The target is a NUDIX hydrolase from Erysipelothrix, a member of an enzyme family that typically cleaves nucleoside diphosphate derivatives. The site spans loops, strands and helices, mixing acidic side chains with hydrophobic patches.

Target sequence: MLLNELYDTIYPNTGFSTIRKTARAFVKNETDEIALIHIKAEDIFGPRDHYESPGGGIEFGESREDAIKREVSEELGYNCEIESYMGSIINRYNLLEVITVHHYFICNLKEKTSVNLTDAEEIFFEGVEWKSVEEWIEILSKPLEGVNQLVHDRELFMLNQYKMLRDSKE

The starting design is a 72-residue minibinder: GIRKRLSIPEHLKEFRKFLRRQGFPEKTVDRLVEMLREKLKELGFESPVTVIFEEESVIVKYGKKALIFNLR

Predicted structure:
């Protein structure tokens, strides 16, 4: 189910050339805190200082579910159990002329494994933070510059979707 | 990732190859290579640089400075 399509209102629209597909997870612990990754680095388009959910591109021959389990283990250092599929969101990044389809899952934290970051991730992963969905919504609602805002717009929409789903289960 | 020590012209050439492998059309490749060239100049990167190529990322290092291109 496509939940939303976000346009890039920050950078000029010169068309698009590539469609990408990713899988992302809101991984929750026993106290209903959600893990987000703090990204901090110098990008060729400018500085990055933002939060994002664990996840990444789906590899050839890999299911979305297998991609999520792999990414969560690599980036957070934990096994996870998939609770549900939330749906998809499309966003645009005009500087790259890319449209991305992000598939979002809700996952429960399980046994510890080992973090296994790429060289790029070793540089830009500042750390992992655990907060309630309400705290994350407050943090991500603050205005940012450039690509940071595009990332937060996507994550903020999906965090609000998560909160609505959680609240409907009472 | 694949680590190489390159001059800046060599880095730009390899970055162009990387972008082509990602499926970007030539117009987009040209624009992104020029953006990288300008950013390297702005930040004072000089030949040689250390470049790390990954599946969806390129990192260039010069002294204590690092600059990332990431499809993430």

All structures and binding effects described here are computed predictions, not laboratory measurements. Each variant is built on the best design so far, called the template.

## Variant 1: Position 27

Problem: Lys27, in the binder's second helix, has no lasting contact with the target. Does mutating Lys27 to Arg impair binding?

Solution: No, predicted binding is left intact. Arg27 forms a salt bridge with target Glu97, but to no clear advantage, so the template keeps lysine.

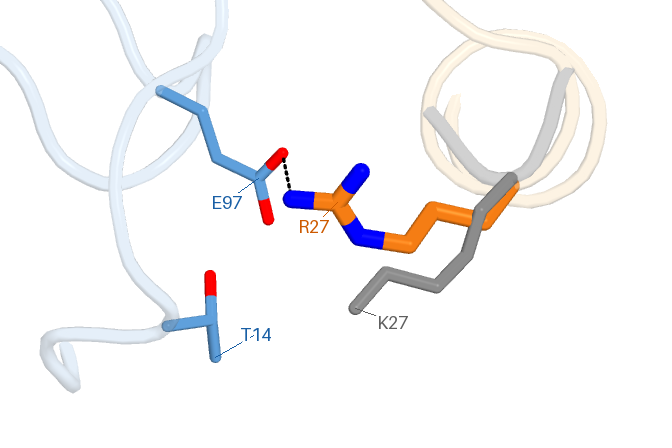
Lys27 to Arg near target Thr14 and Glu97, with the old side chain gray, the new one orange and target residues blue. These views use one predicted model apiece and draw its polar contacts as dashes; the text follows the consensus of the predictions, so the two can differ.

## Variant 2: Positions 43 and 69

Problem: Leu43 in helix 2 grazes target Glu42, while Phe69 in strand 4 rests on target Ile44, Phe45 and Leu96. Is a variant with Leu43 to Asp and Phe69 to Arg worse at binding?

Solution: Yes, it is predicted to be worse. Asp43 puts negative charge beside target Glu42, and Arg69 brings charge onto the hydrophobic patch while losing target Leu96. Either could be responsible.

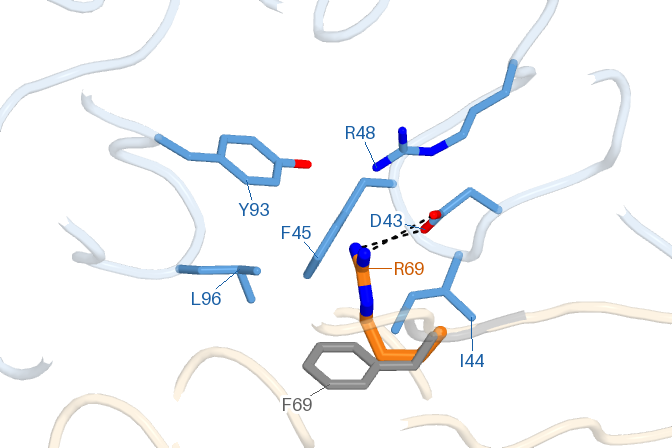
Phe69 to Arg near target Ile44, Phe45 and Leu96.

## Variant 3: Positions 24, 43, 54 and 68

Problem: In the binder's loops, Phe24 touches target Val98, and Glu54 hydrogen-bonds to target Thr118 and the backbone of Asp119 and Ala120. Leu43 skims target Glu42, and Ile68 in strand 4 meets target Ile123 and Phe124. Would Phe24 to Ile, Leu43 to Tyr, Glu54 to Asp and Ile68 to Met loosen the grip?

Solution: Yes, the modelled grip loosens. Tyr43 and Met68 find new contacts, but Ile24 hardly reaches the target and the shorter Asp54 loses the backbone hydrogen bonds. The losses may outweigh the gains.

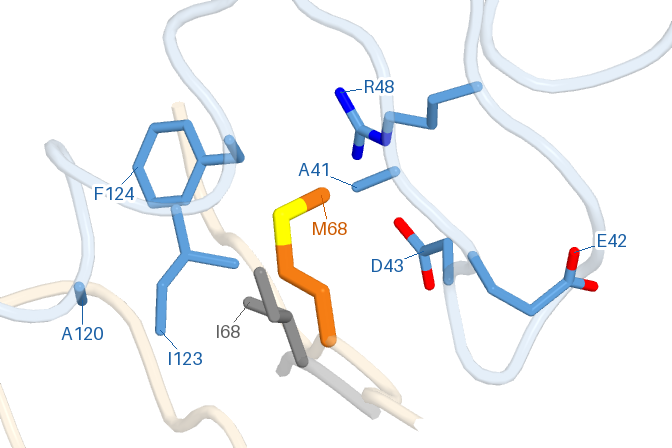
Ile68 to Met near target Ala41, Asp43, Arg48 and Phe124.

## Variant 4: Positions 59 and 69

Problem: Ile59 in strand 3 lies against target Ala120 and Ile123, and Phe69 covers target Ile44, Phe45 and Leu96. Do Ile59 to Val and Phe69 to Ala improve binding?

Solution: Yes, predicted binding goes up, and this becomes the template. Val59 keeps the same partners, while Ala69 touches only target Ile44. Binder Leu71 now reaches target Phe45 and Leu96, suggesting that removing the ring lets a neighbour settle onto the patch.

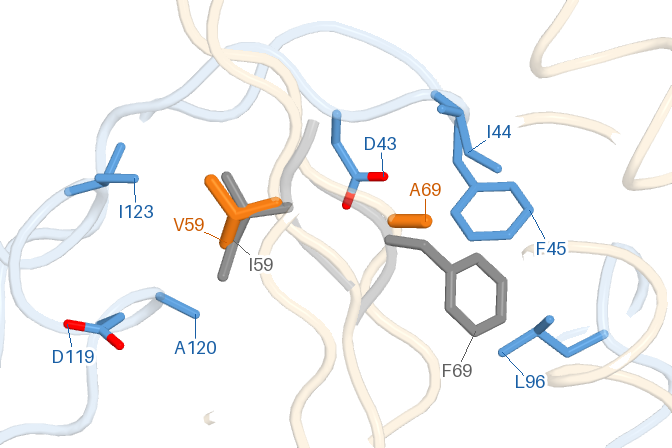
Ile59 to Val and Phe69 to Ala near target Ile44, Phe45, Leu96, Ala120 and Ile123.

## Variant 5: Positions 1 and 69

Problem: The binder's N-terminal Gly1 brushes target Asp119, and Ala69 sits on target Ile44. Which binds more tightly, the template or a variant with Gly1 to Lys and Ala69 to His?

Solution: The template, by prediction. Lys1 gains a salt bridge with target Asp119, but binder Leu71 leaves target Phe45, perhaps crowded by the histidine.

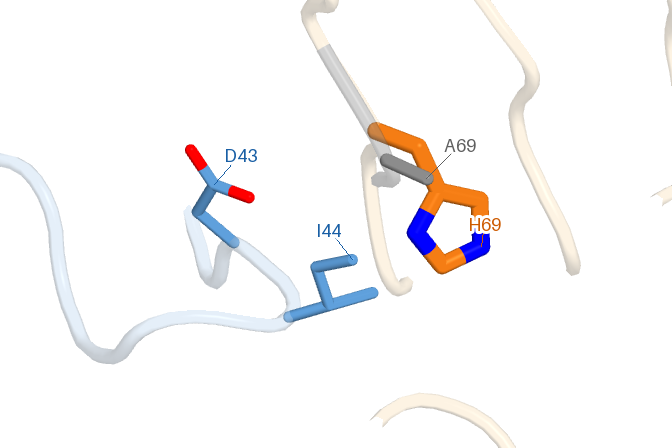
Ala69 to His near target Asp43 and Ile44.

## Variant 6: Position 28

Problem: Thr28 in helix 2 hydrogen-bonds to target Glu97. Does binding drop with Thr28 to Val?

Solution: No, computed binding climbs, and Val28 joins the template. Similar in size but nonpolar, valine nestles against target Leu96 and Glu97. Binder Lys27 now pairs with that glutamate and bonds to the backbone of target Thr14, so the helix seems to gain packing while a neighbour takes over the polar role.

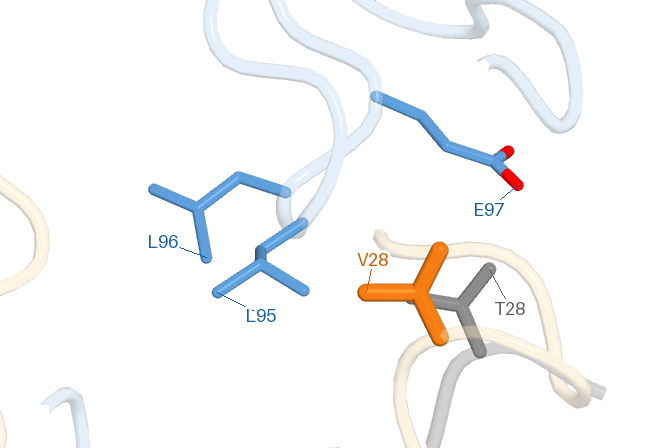
Thr28 to Val near target Leu95, Leu96 and Glu97.

## Variant 7: Positions 18, 27, 36 and 68

Problem: Phe18 in helix 1 makes no persistent target contact. In helix 2, Lys27 engages target Thr14 and Glu97, and Leu36 touches target Ile44. Ile68 leans on target Phe124 and pairs backbones with target Glu42 and Ile44. Is binding impaired by Phe18 to Tyr, Lys27 to Arg, Leu36 to Met and Ile68 to Thr?

Solution: No, predicted binding improves, and all four mutations enter the template. Thr68 keeps the old contacts and adds hydrogen bonds to target Asp43 and the Glu42 backbone, while the other three change their contacts little. A hydroxyl plausibly suits this polar edge, though its contribution is not isolated.

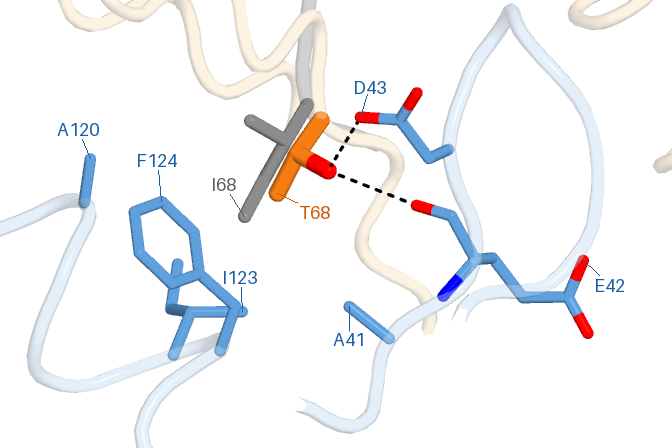
Ile68 to Thr near target Glu42, Asp43 and Phe124.

## Variant 8: Positions 39 and 70

Problem: Lys39 in helix 2 lightly touches target residues 42 to 44. Asn70 in strand 4 contacts target Arg48 and Phe124, and its backbone bonds to target Asp43. Is a variant with Lys39 to Met and Asn70 to Arg worse?

Solution: Yes, it is predicted to be far worse. The binder adopts a different pose, with Met39 on target Gly15 and Phe16, and Arg70 pairing backbones with target Ser17 and Ile19. These contacts do not reveal which mutation causes the move.

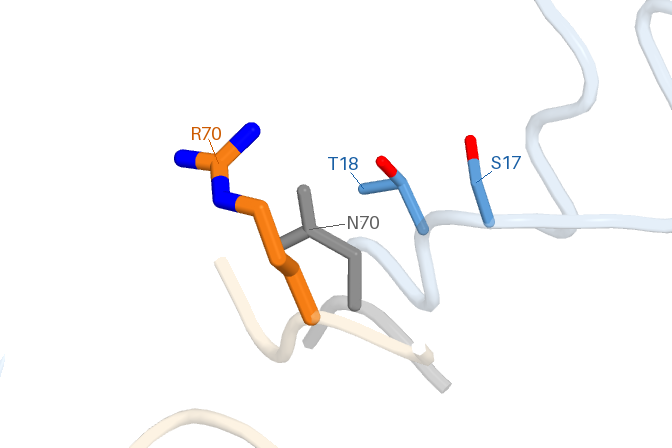
Asn70 to Arg near target Ser17 and Thr18, with the old binder overlaid on the new pose.

## Variant 9: Positions 25, 54, 68 and 69

Problem: Binder loop residue Pro25 touches target Ser17, Glu54 holds target residues 118 to 120, and Thr68 and Ala69 line target residues 42 to 44. Would Pro25 to Tyr, Glu54 to Ile, Thr68 to Tyr and Ala69 to Asn weaken the grip?

Solution: Yes, the modelled grip weakens sharply. Tyr25 and Asn69 keep the old partners, but Ile54 and Tyr68 lose their predecessors' side-chain hydrogen bonds, probably part of the cost.

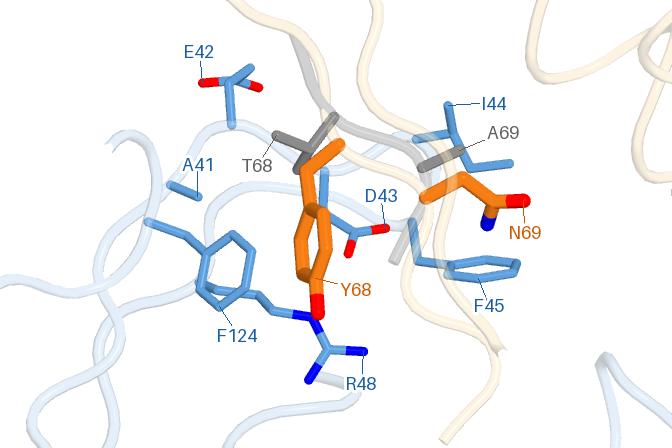
Thr68 to Tyr and Ala69 to Asn near target Asp43, Ile44, Arg48 and Phe124.

## Variant 10: Position 25

Problem: Pro25 rests against target Ser17. Does Pro25 to Asn improve binding?

Solution: No, predicted binding stays about the same, and proline remains. Asn25 hydrogen-bonds to target Ser17 and Glu97, perhaps merely replacing bonds to water.

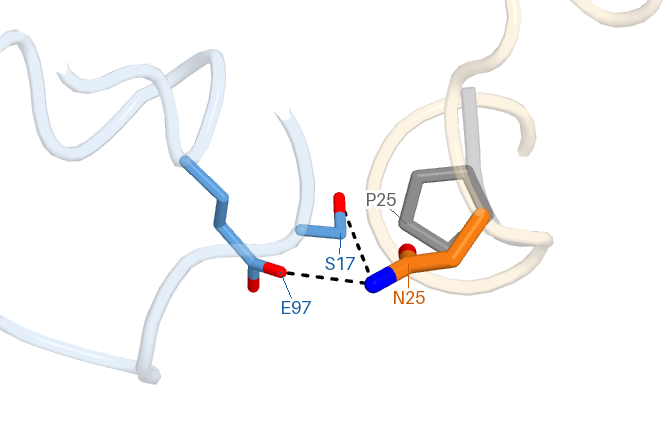
Pro25 to Asn near target Ser17 and Glu97.

## Variant 11: Position 3

Problem: Arg3 in strand 1 only just reaches target Asp119. Which binds more tightly, the template or the Arg3 to Leu variant?

Solution: Neither; they look equivalent in the prediction, so the template stands. Leu3 has no stable target contact, and there was apparently little to lose.

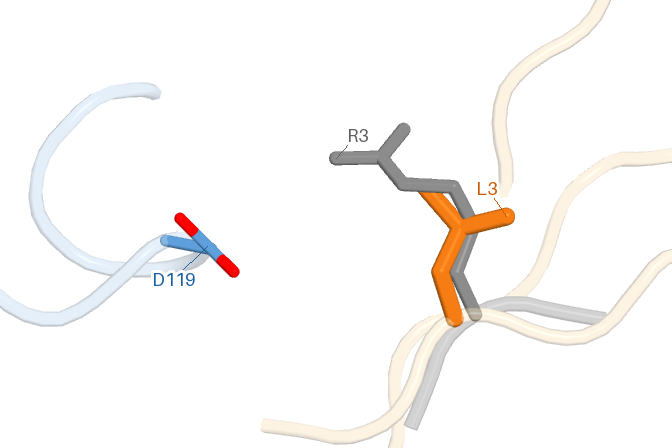
Arg3 to Leu near target Asp119.

## Variant 12: Positions 32 and 35

Problem: In helix 2, Leu32 and Met35 both press on target Phe45, with Leu32 also meeting target Leu96. Does binding drop with Leu32 to Glu and Met35 to Phe?

Solution: Yes, computed binding drops. Phe35 reaches additional hydrophobic residues, but Glu32 places a charge against target Phe45 and Leu96. Burying that charge is probably costly, and the bulkier ring may also disturb nearby packing.

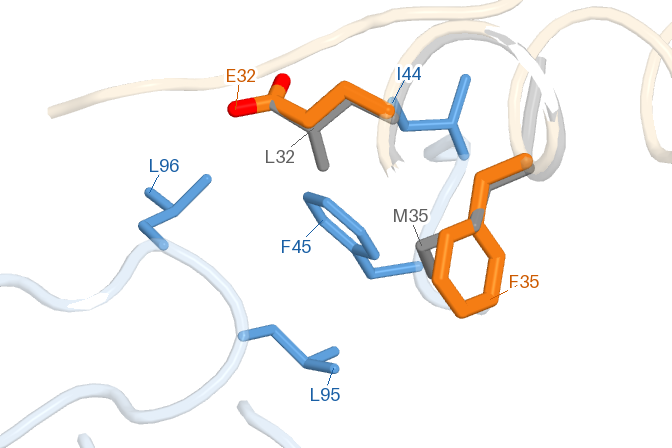
Leu32 to Glu and Met35 to Phe near target Ile44, Phe45, Leu95 and Leu96.

## Variant 13: Positions 36, 54, 67 and 72

Problem: Met36 touches target Ile44, Glu54 holds target residues 118 to 120, and Leu67 in strand 4 lies along target residues 42 to 44. The C-terminal Arg72 forms salt bridges with target Glu75 and Glu121. Do Met36 to Glu, Glu54 to Asp, Leu67 to Arg and Arg72 to Glu impair binding?

Solution: Yes, predicted binding is severely impaired. Arg67 pairs with target Glu42, but Glu36 loses contact and Asp54 releases target Asp119. Glu72 forfeits the salt bridges and sits near target Glu71, making charge reversal a likely contributor.

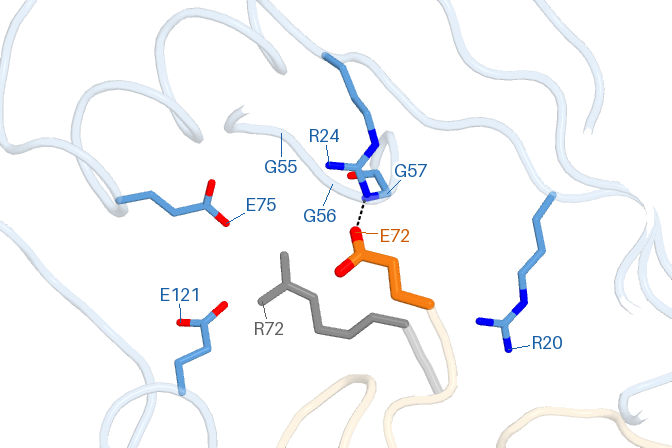
Arg72 to Glu near target Gly55, Glu75 and Glu121.

## Variant 14: Positions 52, 54, 59 and 71

Problem: Ile52 in strand 2 and Glu54 both contact target Asp119, Val59 meets target Ala120 and Ile123, and Leu71 in the binder's tail touches target Phe45. Is a variant with Ile52 to Arg, Glu54 to Leu, Val59 to Ile and Leu71 to Phe worse?

Solution: Yes, it is expected to bind less well. Arg52 gains a salt bridge with target Asp119 and Phe71 reaches target Leu96, but Leu54 cannot make glutamate's hydrogen bonds, which may matter more.

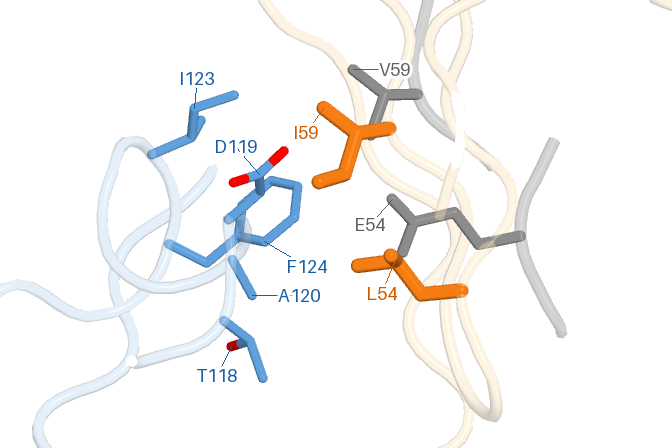
Glu54 to Leu and Val59 to Ile near target Thr118, Asp119, Ala120 and Ile123.

## Variant 15: Position 27

Problem: Arg27 bonds to the backbone of target Thr14 and forms a salt bridge with target Glu97. Would Arg27 to Asn loosen the grip?

Solution: Yes, the modelled grip loosens. Asn27 manages only hydrogen bonding to target Glu97, suggesting that the reach and charge shared by lysine and arginine matter here.

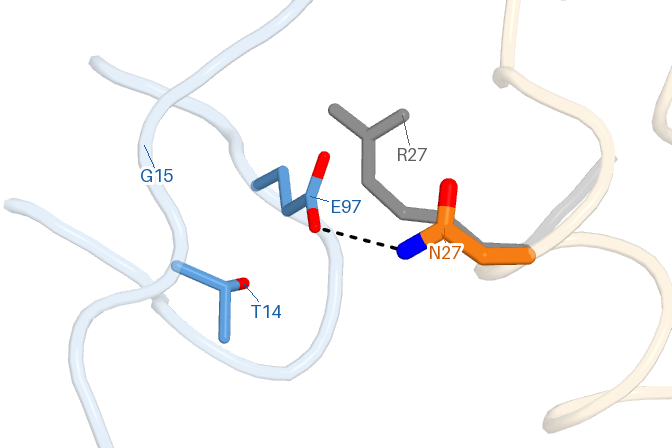
Arg27 to Asn near target Thr14, Gly15 and Glu97.

## Variant 16: Positions 27, 32, 68 and 70

Problem: Arg27 links target Thr14 and Glu97, Leu32 covers target Phe45 and Leu96, and Thr68 and Asn70 both bond to target Asp43. Do Arg27 to Gln, Leu32 to Met, Thr68 to Tyr and Asn70 to Tyr improve binding?

Solution: No, predicted binding is worse. Met32 adds target Ile44 and both tyrosines reach target Ala41. That apparently fails to offset losing Arg27's salt bridge and Thr68's bond to target Asp43.

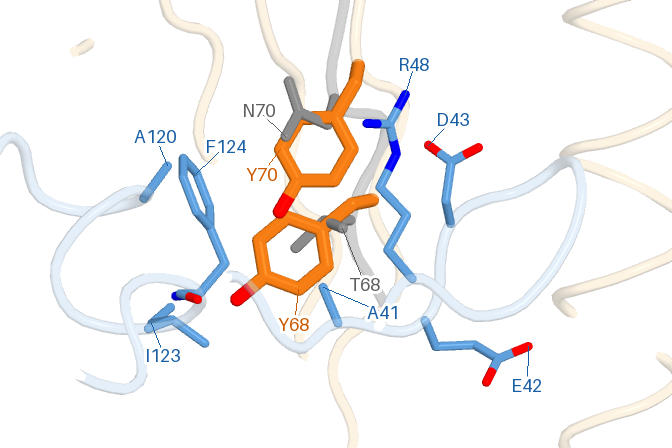
Thr68 to Tyr and Asn70 to Tyr near target Ala41, Asp43, Arg48 and Phe124.

## Variant 17: Position 69

Problem: Ala69 touches target Ile44. Which binds more tightly, the template or a variant with Ala69 to His alone?

Solution: The template is predicted to. His69 adds contact with target Phe45, yet binder Arg27, Glu54 and Ala66 each lose contacts elsewhere. Extra bulk here may shift how the whole binder sits.

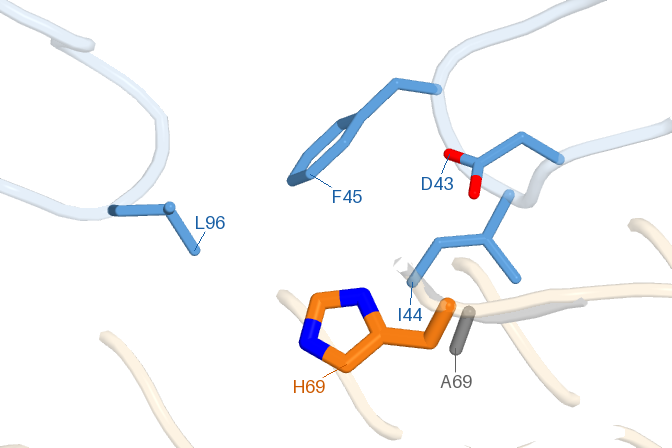
Ala69 to His near target Asp43, Ile44, Phe45 and Leu96.

## Variant 18: Positions 3, 28, 32 and 69

Problem: Arg3 grazes target Asp119, Val28 and Leu32 share target Leu96, and Ala69 meets target Ile44. Does binding drop with Arg3 to Gln, Val28 to Leu, Leu32 to Gln and Ala69 to Leu?

Solution: Yes, computed binding drops. Gln3 changes little, but Leu28 and Gln32 both miss target Leu96. Leu69 reaches target Phe45, with the same distant losses seen in variant 17, again hinting at crowding.

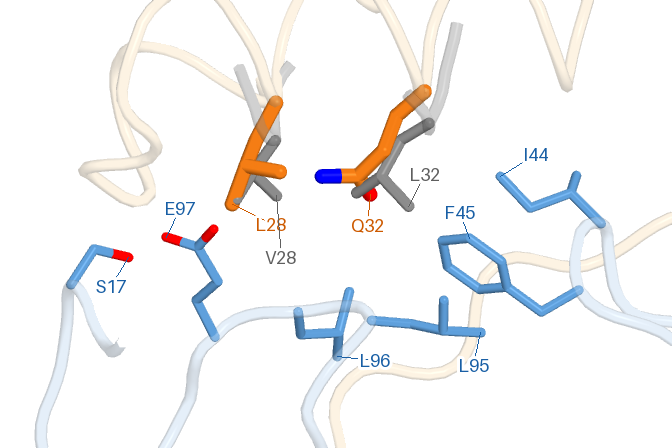
Val28 to Leu and Leu32 to Gln near target Phe45, Leu96 and Glu97.

## What this target wants

The best design is variant 7, predicted to bind far better than the start. It carries Phe18 to Tyr, Lys27 to Arg, Thr28 to Val, Leu36 to Met, Ile59 to Val, Ile68 to Thr and Phe69 to Ala.

Final sequence: GIRKRLSIPEHLKEFRKYLRRQGFPERVVDRLVEMMREKLKELGFESPVTVIFEEESVVVKYGKKALTANLR

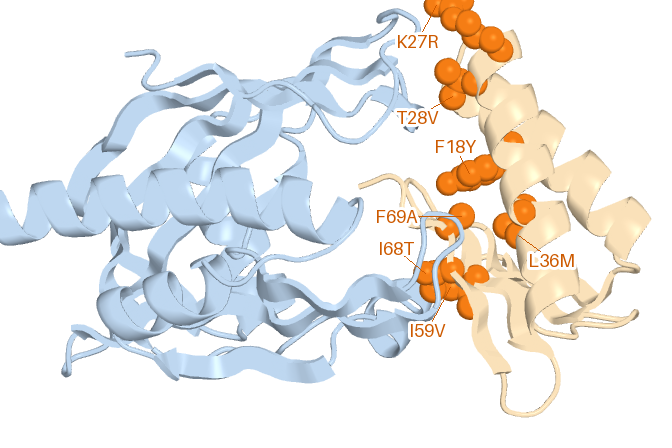
The final complex, with the target pale blue, the binder pale orange and side chains that differ from the start as orange spheres.

The predictions favor a binder whose strand 4 pairs with the backbone of target Glu42 and Ile44, with a small hydroxyl-bearing threonine at 68 and a compact alanine at 69. In helix 2, nonpolar Val28, Leu32, Met35 and Met36 cover target Ile44, Phe45 and Leu96, while a long, positive side chain at 27 reaches target Glu97.

On evidence from combined mutations only, they also favor keeping Glu54 for its hydrogen bonds to target residues 118 to 120, Asn70 beside target Arg48 and Phe124, and Arg72 against target Glu75 and Glu121. Binder positions 3 and 25 tolerate the single changes tried. The predictions disfavor bulk at 69 and a short, neutral residue at 27, and, less certainly, tyrosine at 68, polar residues at 32 and negative charge at 72.